A binder for this site on a glutamate ligase domain-containing protein from Eubacteriales faces a problem of mixed chemistry. Short stretches of helix expose aliphatic and aromatic groups that shed water readily, while the neighbouring loops carry carboxylates that are costly to take out of solvent. One small surface has to accommodate both.

The target sequence is: MPARIEVLRRHPLLLLDGCHNPDGAKMLAATLTRADFEENLVGVLGVLADKDYKDMLVRSGPCFAKIYTVTPNCPRALSAEELQKEARFHTDAEAADSVADAIRKAVDYADENNLAGVVVCGSLYLAAEARPLLLKEAEK

The starting binder, a nanobody, is: QVQLVESGGGLVQAGGSLRLSCAASGSDFRIHRMGWYRQAPGKQRELVAAILSSGSPAYADSVKGRFTLSRDNAKNTVYLQMNSLKPEDTAVYYCNVIARDEYWGQGTQVTVSS

Computed backbone of the complex, before any changes:
Amino acid sequence: MPARIEVLRRHPLLLLDGCHNPDGAKMLAATLTRADFEENLVGVLGVLADKDYKDMLVRSGPCFAKIYTVTPNCPRALSAEELQKEARFHTDAEAADSVADAIRKAVDYADENNLAGVVVCGSLYLAAEARPLLLKEAEK
Amino acid sequence: QVQLVESGGGLVQAGGSLRLSCAASGSDFRIHRMGWYRQAPGKQRELVAAILSSGSPAYADSVKGRFTLSRDNAKNTVYLQMNSLKPEDTAVYYCNVIARDEYWGQGTQVTVSS
């Protein structure tokens, strides 16, 4: 089974997904499209360098109005800067200094632009790091 | 649902120019991205240039400053103007469209002789 989708808050959306391959990204995108979130979300993406992140972006990229890229806390991480170079082919993309910084910026950007919310995805390492931060955000 | 017709490839000497075009037709009305990939013999297919629904183009570093991507929305057509061509640009160029699904053209050969 691909990594599962976890909704931490519905309005505005805070969604966490541990997907790390194109099939998982396609499943995420289908779920988001069915819920009418196309181009109405901000992504926080971090991937491992050995994953097919280019094809993941093809599958999930249409869901996002903006992507913040991050470096997961893992030796095999693709840097936020390297991921941004690919993400810019899909949407407005900005490398962030940390997962916490990216989540803050993503939430602020979604609010300022009246978007539906934030999705954090791209690896299990990012999902693990981001989950407590997103839970704290959801309490607000 | 979306069909792509590519044209404009051919043989050209180094330093020359070519213009590729790709016209999209079909029943899928929302196109999120149109662009070009290329594949040289024995190499992986690589993204060359893409234009988003916003109209902003993005380019691979290897072609930036030499290639220009533009879009005619009335015709659902993208054009890739390729200037200052190098032998390293020799490849089959594939039109790519991301709409509800991902669509590919049949490919057009570009050959740059020294």
């Amino acid at each position: 089974m691909p990594a599962r989708i976890e909704v931490l808050r519905r309005h505005p959306l805070l969604l966490l997904d541990g997907c790390h391959n194109p099939d998982g990204a396609k499943m995420l995108a289908a779920t988001l499209t069915r819920a009418d979130f196309e181009e109405n979300l901000v992504g926080v993406l971090g991937v491992l360098a050995d994953k097919d992140y280019k094809d993941m972006l093809v599958r999930s990229g249409p869901c996002f109005a903006k992507i913040y890229t991050v470096t997961p806390n893992c030796p095999r991480a693709l840097s936020a800067e390297e991921l941004q170079k690919e993400a810019r082919f899909h949407t407005d993309a900005e490398a962030a200094d940390s997962v916490a910084d990216a989540i803050r910026k993503a939430v602020d950007y979604a609010d300022e632009n009246n978007l539906a919310g934030v999705v954090v995805c791209g690896s299990l390492y990012l999902a693990a790091e981001a989950r407590p931060l997103l839970l704290k955000e959801a309490e607000k | 649902q979306v069909q792509l017709v590519e044209s404009g490839g051919g043989l050209v000497q180094a330093g020359g120019s070519l213009r590729l075009s790709c016209a999209a037709s079909g029943s899928d009305f929302r196109i999120h991205r149109m662009g070009w990939y290329r594949q040289a013999p024995g190499k992986q297919r690589e993204l060359v240039a893409a234009i988003l629904s916003s109209g902003s183009p993005a380019y691979a570093d290897s072609v930036k400053g030499r290639f220009t991507l533009s879009r005619d929305n009335a015709k659902n057509t993208v054009y890739l103007q390729m200037n200052s061509l190098k032998p390293e640009d020799t490849a089959v160029y594939y039109c790519n469209v991301i709409a509800r699904d991902e669509y590919w053209g049949q490919g057009t050969q570009v050959t740059v002789s020294s």

Residues are numbered sequentially along each chain, rather than by an antibody scheme. All structures and outcomes here are computational predictions, untested by experiment.

At the outset, the binder's CDR1 faces the target's loop residues Glu38 and Glu39. Its CDR2 and framework Leu47 cover the target segment from Arg88 to Thr91, and its CDR3 reaches the target's helical Val58. Each mutant is compared with the parent sequence, meaning the best design so far.

The first mutant combines p.Arg33Lys in CDR1 with p.Glu102Asp in CDR3. The binder's Arg33 only grazes the target's Phe89 and His90, and its Glu102 lies near the like-charged target Asp55. With these mutations, the predicted complex seems far more loosely bound. No reliable pose emerges. Both charges are conserved, so side-chain length or shape probably matters at one or both positions.

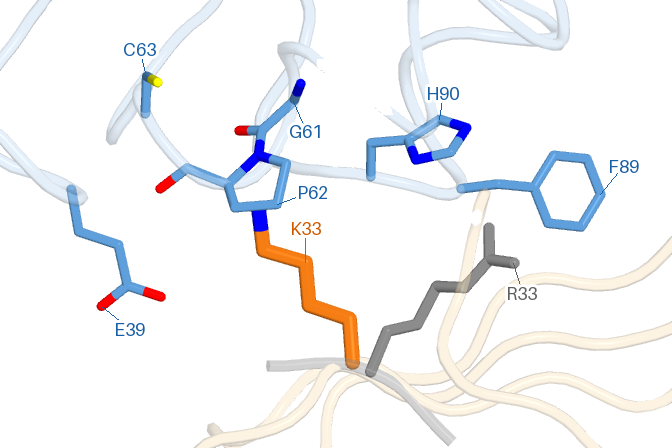
Close-up of p.Arg33Lys overlaid on the earlier pose near target Glu39, Pro62, Phe89 and His90, with the old side chain gray, the new one orange and target residues blue. Only one of the repeated predictions is pictured each time, with dashes for its possible hydrogen bonds; a bond that most other predictions lack is treated as absent in the text.

The mutation p.Phe29Tyr adds a hydroxyl to a CDR1 ring that has no steady contact with the target. The predicted outcome is a gain in binding. Tyr29 makes no lasting contact either, but the binder's Ser53 now hydrogen-bonds to target Glu39, and its Arg100 rests against target Thr33. The effect appears indirect, perhaps a change in how the loops settle. Tyr29 enters the parent sequence.

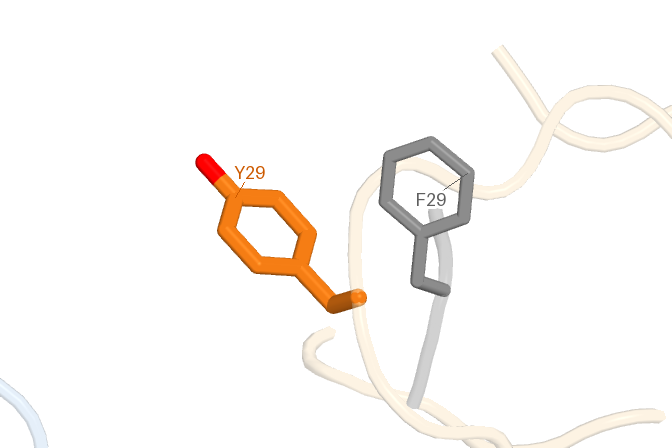
Close-up of p.Phe29Tyr with the earlier binder overlaid on the new pose, and no target residue near enough to draw.

In CDR2, p.Ser53Asp alters that hydrogen-bonding serine, and p.Tyr59Leu alters a residue whose backbone bonds to target Arg88. When binding is modelled, the pair hurts it severely. The mutant finds no dependable placement. A carboxylate at position 53 would probably repel target Glu39, although the loss of the ring at 59 may also contribute.

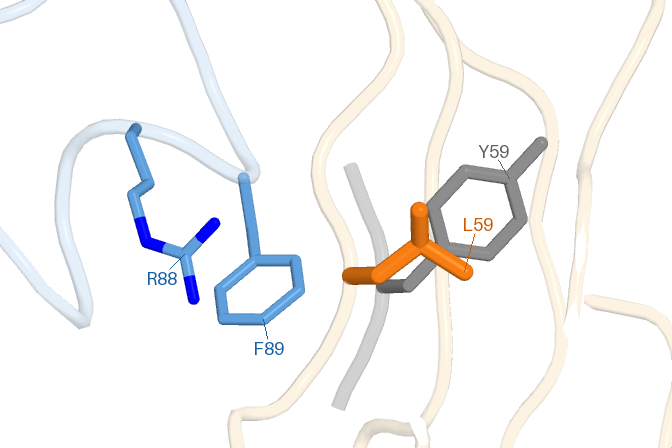
Close-up of p.Tyr59Leu beside target Arg88 and Phe89.

Another mutant pairs p.Arg30Tyr with p.Tyr59Phe. The binder's Arg30 lies against target Glu39 and forms a salt bridge with it, while Tyr59 makes its backbone bond to target Arg88. Applied to this binder, the pair is predicted to be neutral. Tyr30 still lies against Glu39, now with a hydrogen bond, and Phe59 keeps the backbone bond, though the binder's Arg100 leaves target Thr33. A neutral donor can apparently serve at 30, and the hydroxyl at 59 seems dispensable. The parent sequence stays as it is.

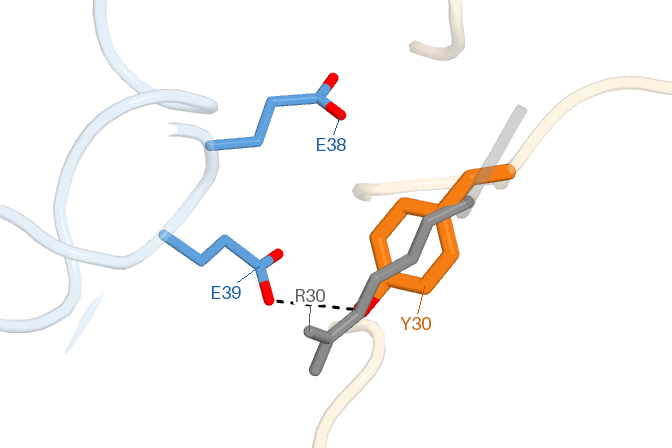
Close-up of p.Arg30Tyr beside target Glu38 and Glu39.

In CDR3, p.Ile98Ser replaces a side chain resting on target Val58, and p.Glu102Val removes the acid near target Asp55. The expected effect on affinity is detrimental. Ser98 only brushes target Pro62, and Val102 settles against that proline. The binder's Arg100 gains contacts with target Thr33, Asp36 and Glu38, but CDR2 loses its hold on His90 and its hydrogen bonds to Glu39 and Arg88. The binder seems to shift toward CDR3 at the expense of CDR2, and either mutation could be responsible.

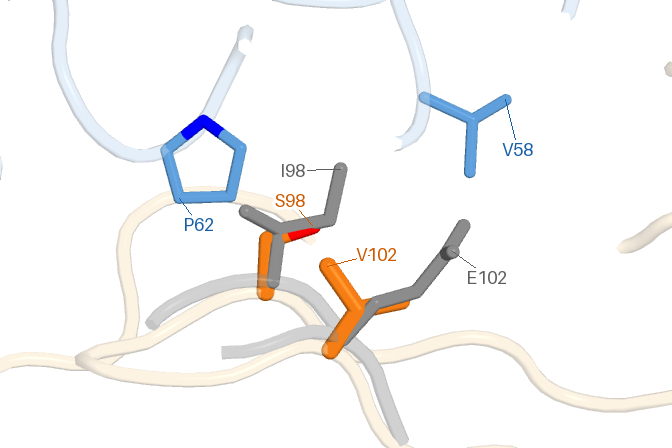
Close-up of p.Ile98Ser and p.Glu102Val near target Val58 and Pro62, with the earlier binder overlaid on the new pose.

The mutation p.Ala58Leu enlarges a CDR2 residue whose methyl group touches target Phe89. The computed verdict is a greatly impaired binder, with no convincing pose. Leucine offers more hydrophobic surface, but that helps only where there is room for it. The aromatic ring probably sits too close to admit anything so bulky.

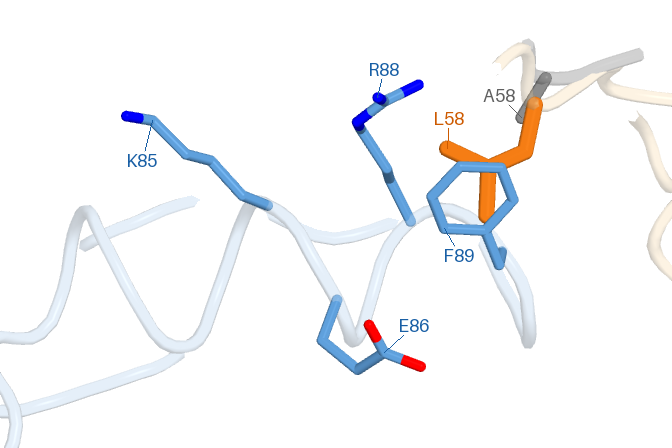
Close-up of p.Ala58Leu overlaid on the earlier pose beside target Lys85, Glu86, Arg88 and Phe89.

The mutations p.His32Trp and p.Arg100Gln involve CDR1 and CDR3. The binder's His32 hydrogen-bonds to target Glu39 and the backbone of His90 while nestling against Glu39, Gly61 and Pro62. Its Arg100 touches target Thr33. With both replaced, the modelled complex seems more loosely bound. Trp32 contacts Glu38, Glu39 and Pro62 but makes neither hydrogen bond, and Gln100 has no steady partner. A new salt bridge from binder Asp101 to target Arg59 does not compensate. Imidazole can bond through both ring nitrogens and indole through only one, which may explain part of the loss.

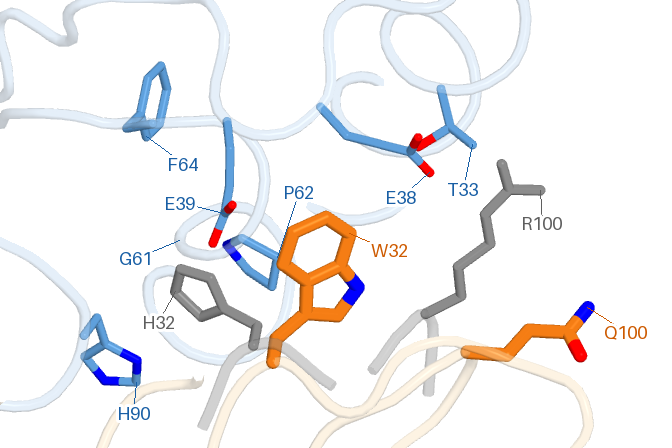
Close-up of p.His32Trp and p.Arg100Gln among target Thr33, Glu38, Glu39, Pro62 and His90.

The same p.His32Trp is then combined with p.Arg33His, altering both the hydrogen-bonding histidine and the arginine that skims target Phe89 and His90. The predicted outcome is a large loss of binding. This time no credible pose forms. Since Trp32 still permits a pose in the preceding mutant, suspicion falls on position 33 or on crowding between the adjacent rings.

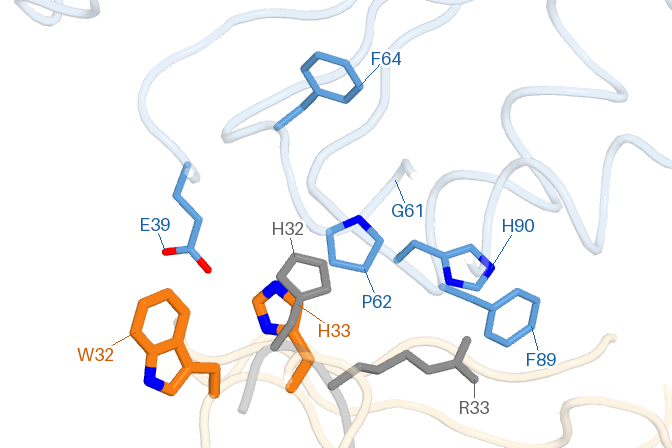
Close-up of p.His32Trp and p.Arg33His near target Glu39, Pro62, Phe89 and His90.

Made alone, p.Arg33Ile puts a branched hydrocarbon in place of the arginine at the edge of target Phe89 and His90. In the computed evaluation, it hurts binding badly, leaving no trustworthy pose. The arginine's faint contacts do not account for so large an effect. Its long, flat-tipped side chain may suit these rings or support neighbouring binder residues.

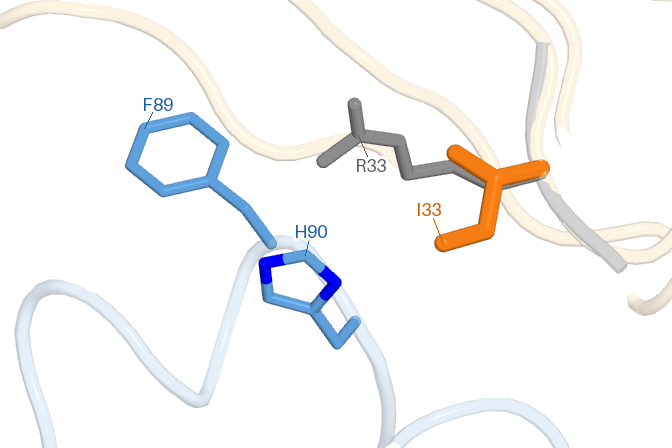
Close-up of p.Arg33Ile overlaid on the earlier pose beside target Phe89 and His90.

The next mutant carries p.Arg30Lys and p.Ser54Asn. The binder's Arg30 touches and ion-pairs with target Glu39, whereas Ser54 in CDR2 has no regular contact. These mutations are predicted to be beneficial for binding. Lys30 preserves the salt bridge, and Asn54 remains without a partner. The contacts do not explain the gain, and neither mutation can be credited separately. Both join the parent sequence.

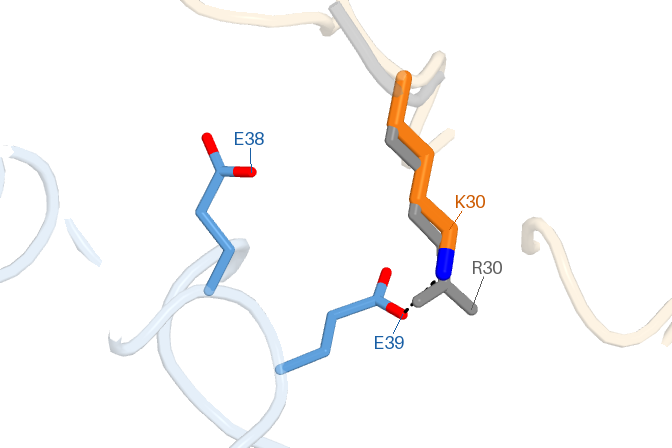
Close-up of p.Arg30Lys beside target Glu38 and Glu39.

In this updated parent, the binder's Arg33 hydrogen-bonds to target His90, and p.Arg33Gln exchanges it for a shorter, neutral amide. The expected effect on affinity is unfavourable. Gln33 bonds instead to the backbone of target Phe89, while the binder's Ala50 and Ala58 gain contacts with Phe89 and Arg88, respectively. Hydrogen bonding alone evidently does not replace arginine, which suggests that its reach and guanidinium group matter.

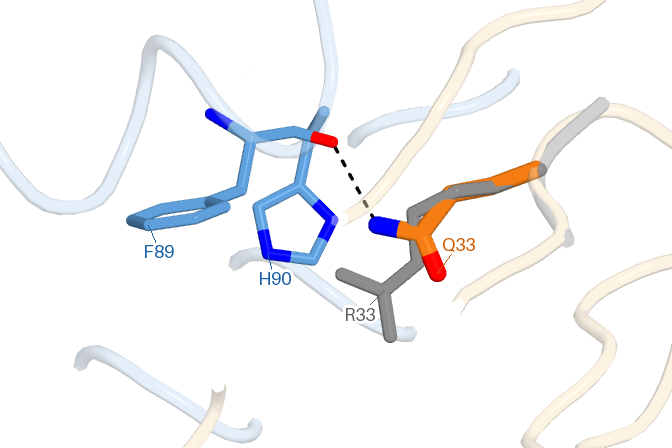
Close-up of p.Arg33Gln beside target Phe89 and His90.

The mutation p.Glu102Asn shortens and neutralises a CDR3 residue that sits near target Asp55 and now also leans on Val58. The predicted verdict is a much impaired binder, for which no stable placement is found. Relief of charge repulsion might be expected to help, yet aspartate, valine and asparagine all appear here in poorer mutants. All are shorter than glutamate, whose length may be needed to reach Val58 or to hold CDR3 in shape.

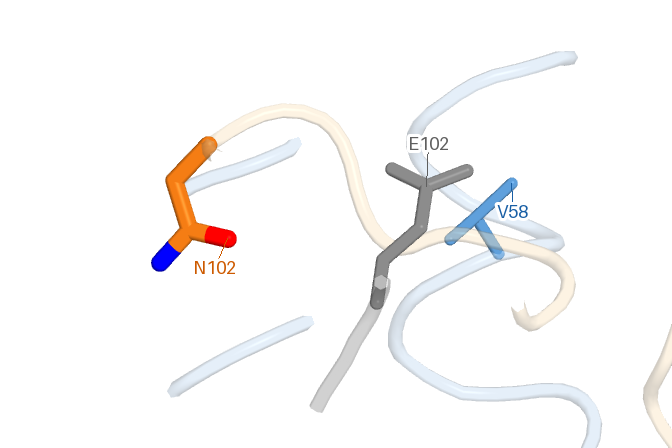
Close-up of p.Glu102Asn overlaid on the earlier pose beside target Val58.

In CDR2, p.Leu52His replaces a residue lying on target His90 and Thr91, and p.Ser56Lys replaces one with no steady contact. With these mutations, the predicted complex seems more tightly bound. His52 retains both contacts, reaches target Glu39 and hydrogen-bonds to the His90 backbone. Lys56 forms a salt bridge with target Asp92. The binder's Arg33, Ala50 and Ala58 also settle against His90, Phe89 and Arg88, respectively. The added polar bonds plausibly suit this acidic loop, and both mutations pass into the parent sequence.

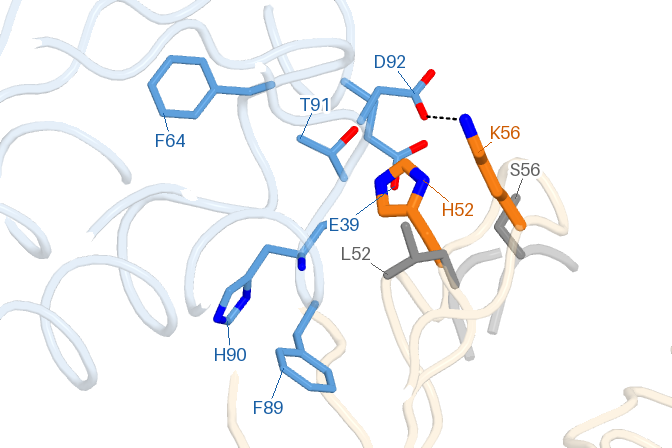
Close-up of p.Leu52His and p.Ser56Lys among target Glu39, His90, Thr91 and Asp92.

The reversion p.His52Leu removes the imidazole touching target Glu39, His90 and Thr91, and comes with p.Pro57Thr at a CDR2 position lacking steady contacts. The computed outcome is no real change in binding. Leu52 covers His90 and Thr91 but gives up Glu39 and the backbone bond, while Thr57 finds no partner. This hints that Lys56 supplies much of the preceding gain, unless Thr57 offsets a loss at 52. The parent sequence keeps His52 and Pro57.

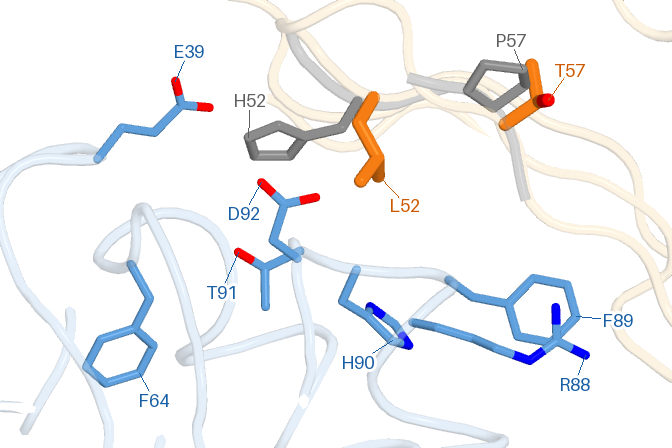
Close-up of p.His52Leu and p.Pro57Thr near target Glu39, Phe89, His90 and Thr91.

The mutation p.Arg33Gln returns alongside p.Arg100Lys. The binder's Arg33 now rests on target His90, and its Arg100 touches Thr33 and forms a salt bridge with Glu38. When modelled, the pair hurts binding greatly, and no reliable pose remains. Gln33 is already unfavourable alone in an earlier parent. The shorter lysine may add to the damage by failing to span Thr33 and Glu38.

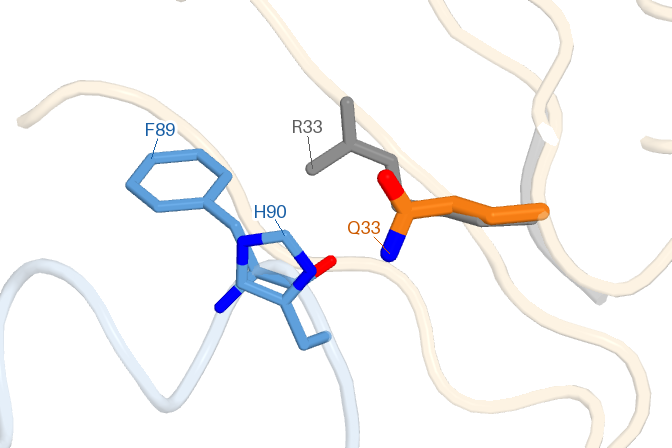
Close-up of p.Arg33Gln overlaid on the earlier pose beside target Phe89 and His90.

The best design overall carries p.Phe29Tyr, p.Arg30Lys, p.Leu52His, p.Ser54Asn and p.Ser56Lys. It is predicted to bind far better than the starting nanobody, with a confidently modelled interface.

Its sequence is: QVQLVESGGGLVQAGGSLRLSCAASGSDYKIHRMGWYRQAPGKQRELVAAIHSNGKPAYADSVKGRFTLSRDNAKNTVYLQMNSLKPEDTAVYYCNVIARDEYWGQGTQVTVSS

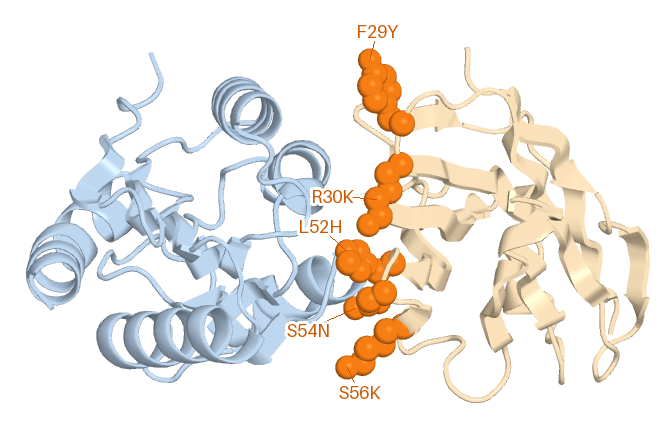
The whole final complex, with the target pale blue, the binder pale orange and side chains that differ from the start as orange spheres.

For this target, the predictions favor cations and hydrogen-bond donors facing the acidic loops. The binder's Lys30, His32 and Ser53 converge on target Glu39, while Arg100 pairs with Glu38 and Lys56 with Asp92. Tyrosine also appears acceptable at 30. Tyr29 helps without touching the target.

On the helical surfaces, the predictions favor a close fit. The binder's Leu47, Ala50 and a small Ala58 surround target Phe89, and Arg33 and either histidine or leucine at 52 cover His90. An aromatic residue at 59 is compatible with the backbone bond to target Arg88, and Ile98 and Glu102 meet target Val58. The clearest changes to avoid are replacing Arg33, enlarging Ala58 and shortening Glu102, despite its like-charged neighbour. Tryptophan at 32, an acid at 53, serine at 98 and replacements of Arg100 also look unfavourable, although that evidence comes only from paired mutations.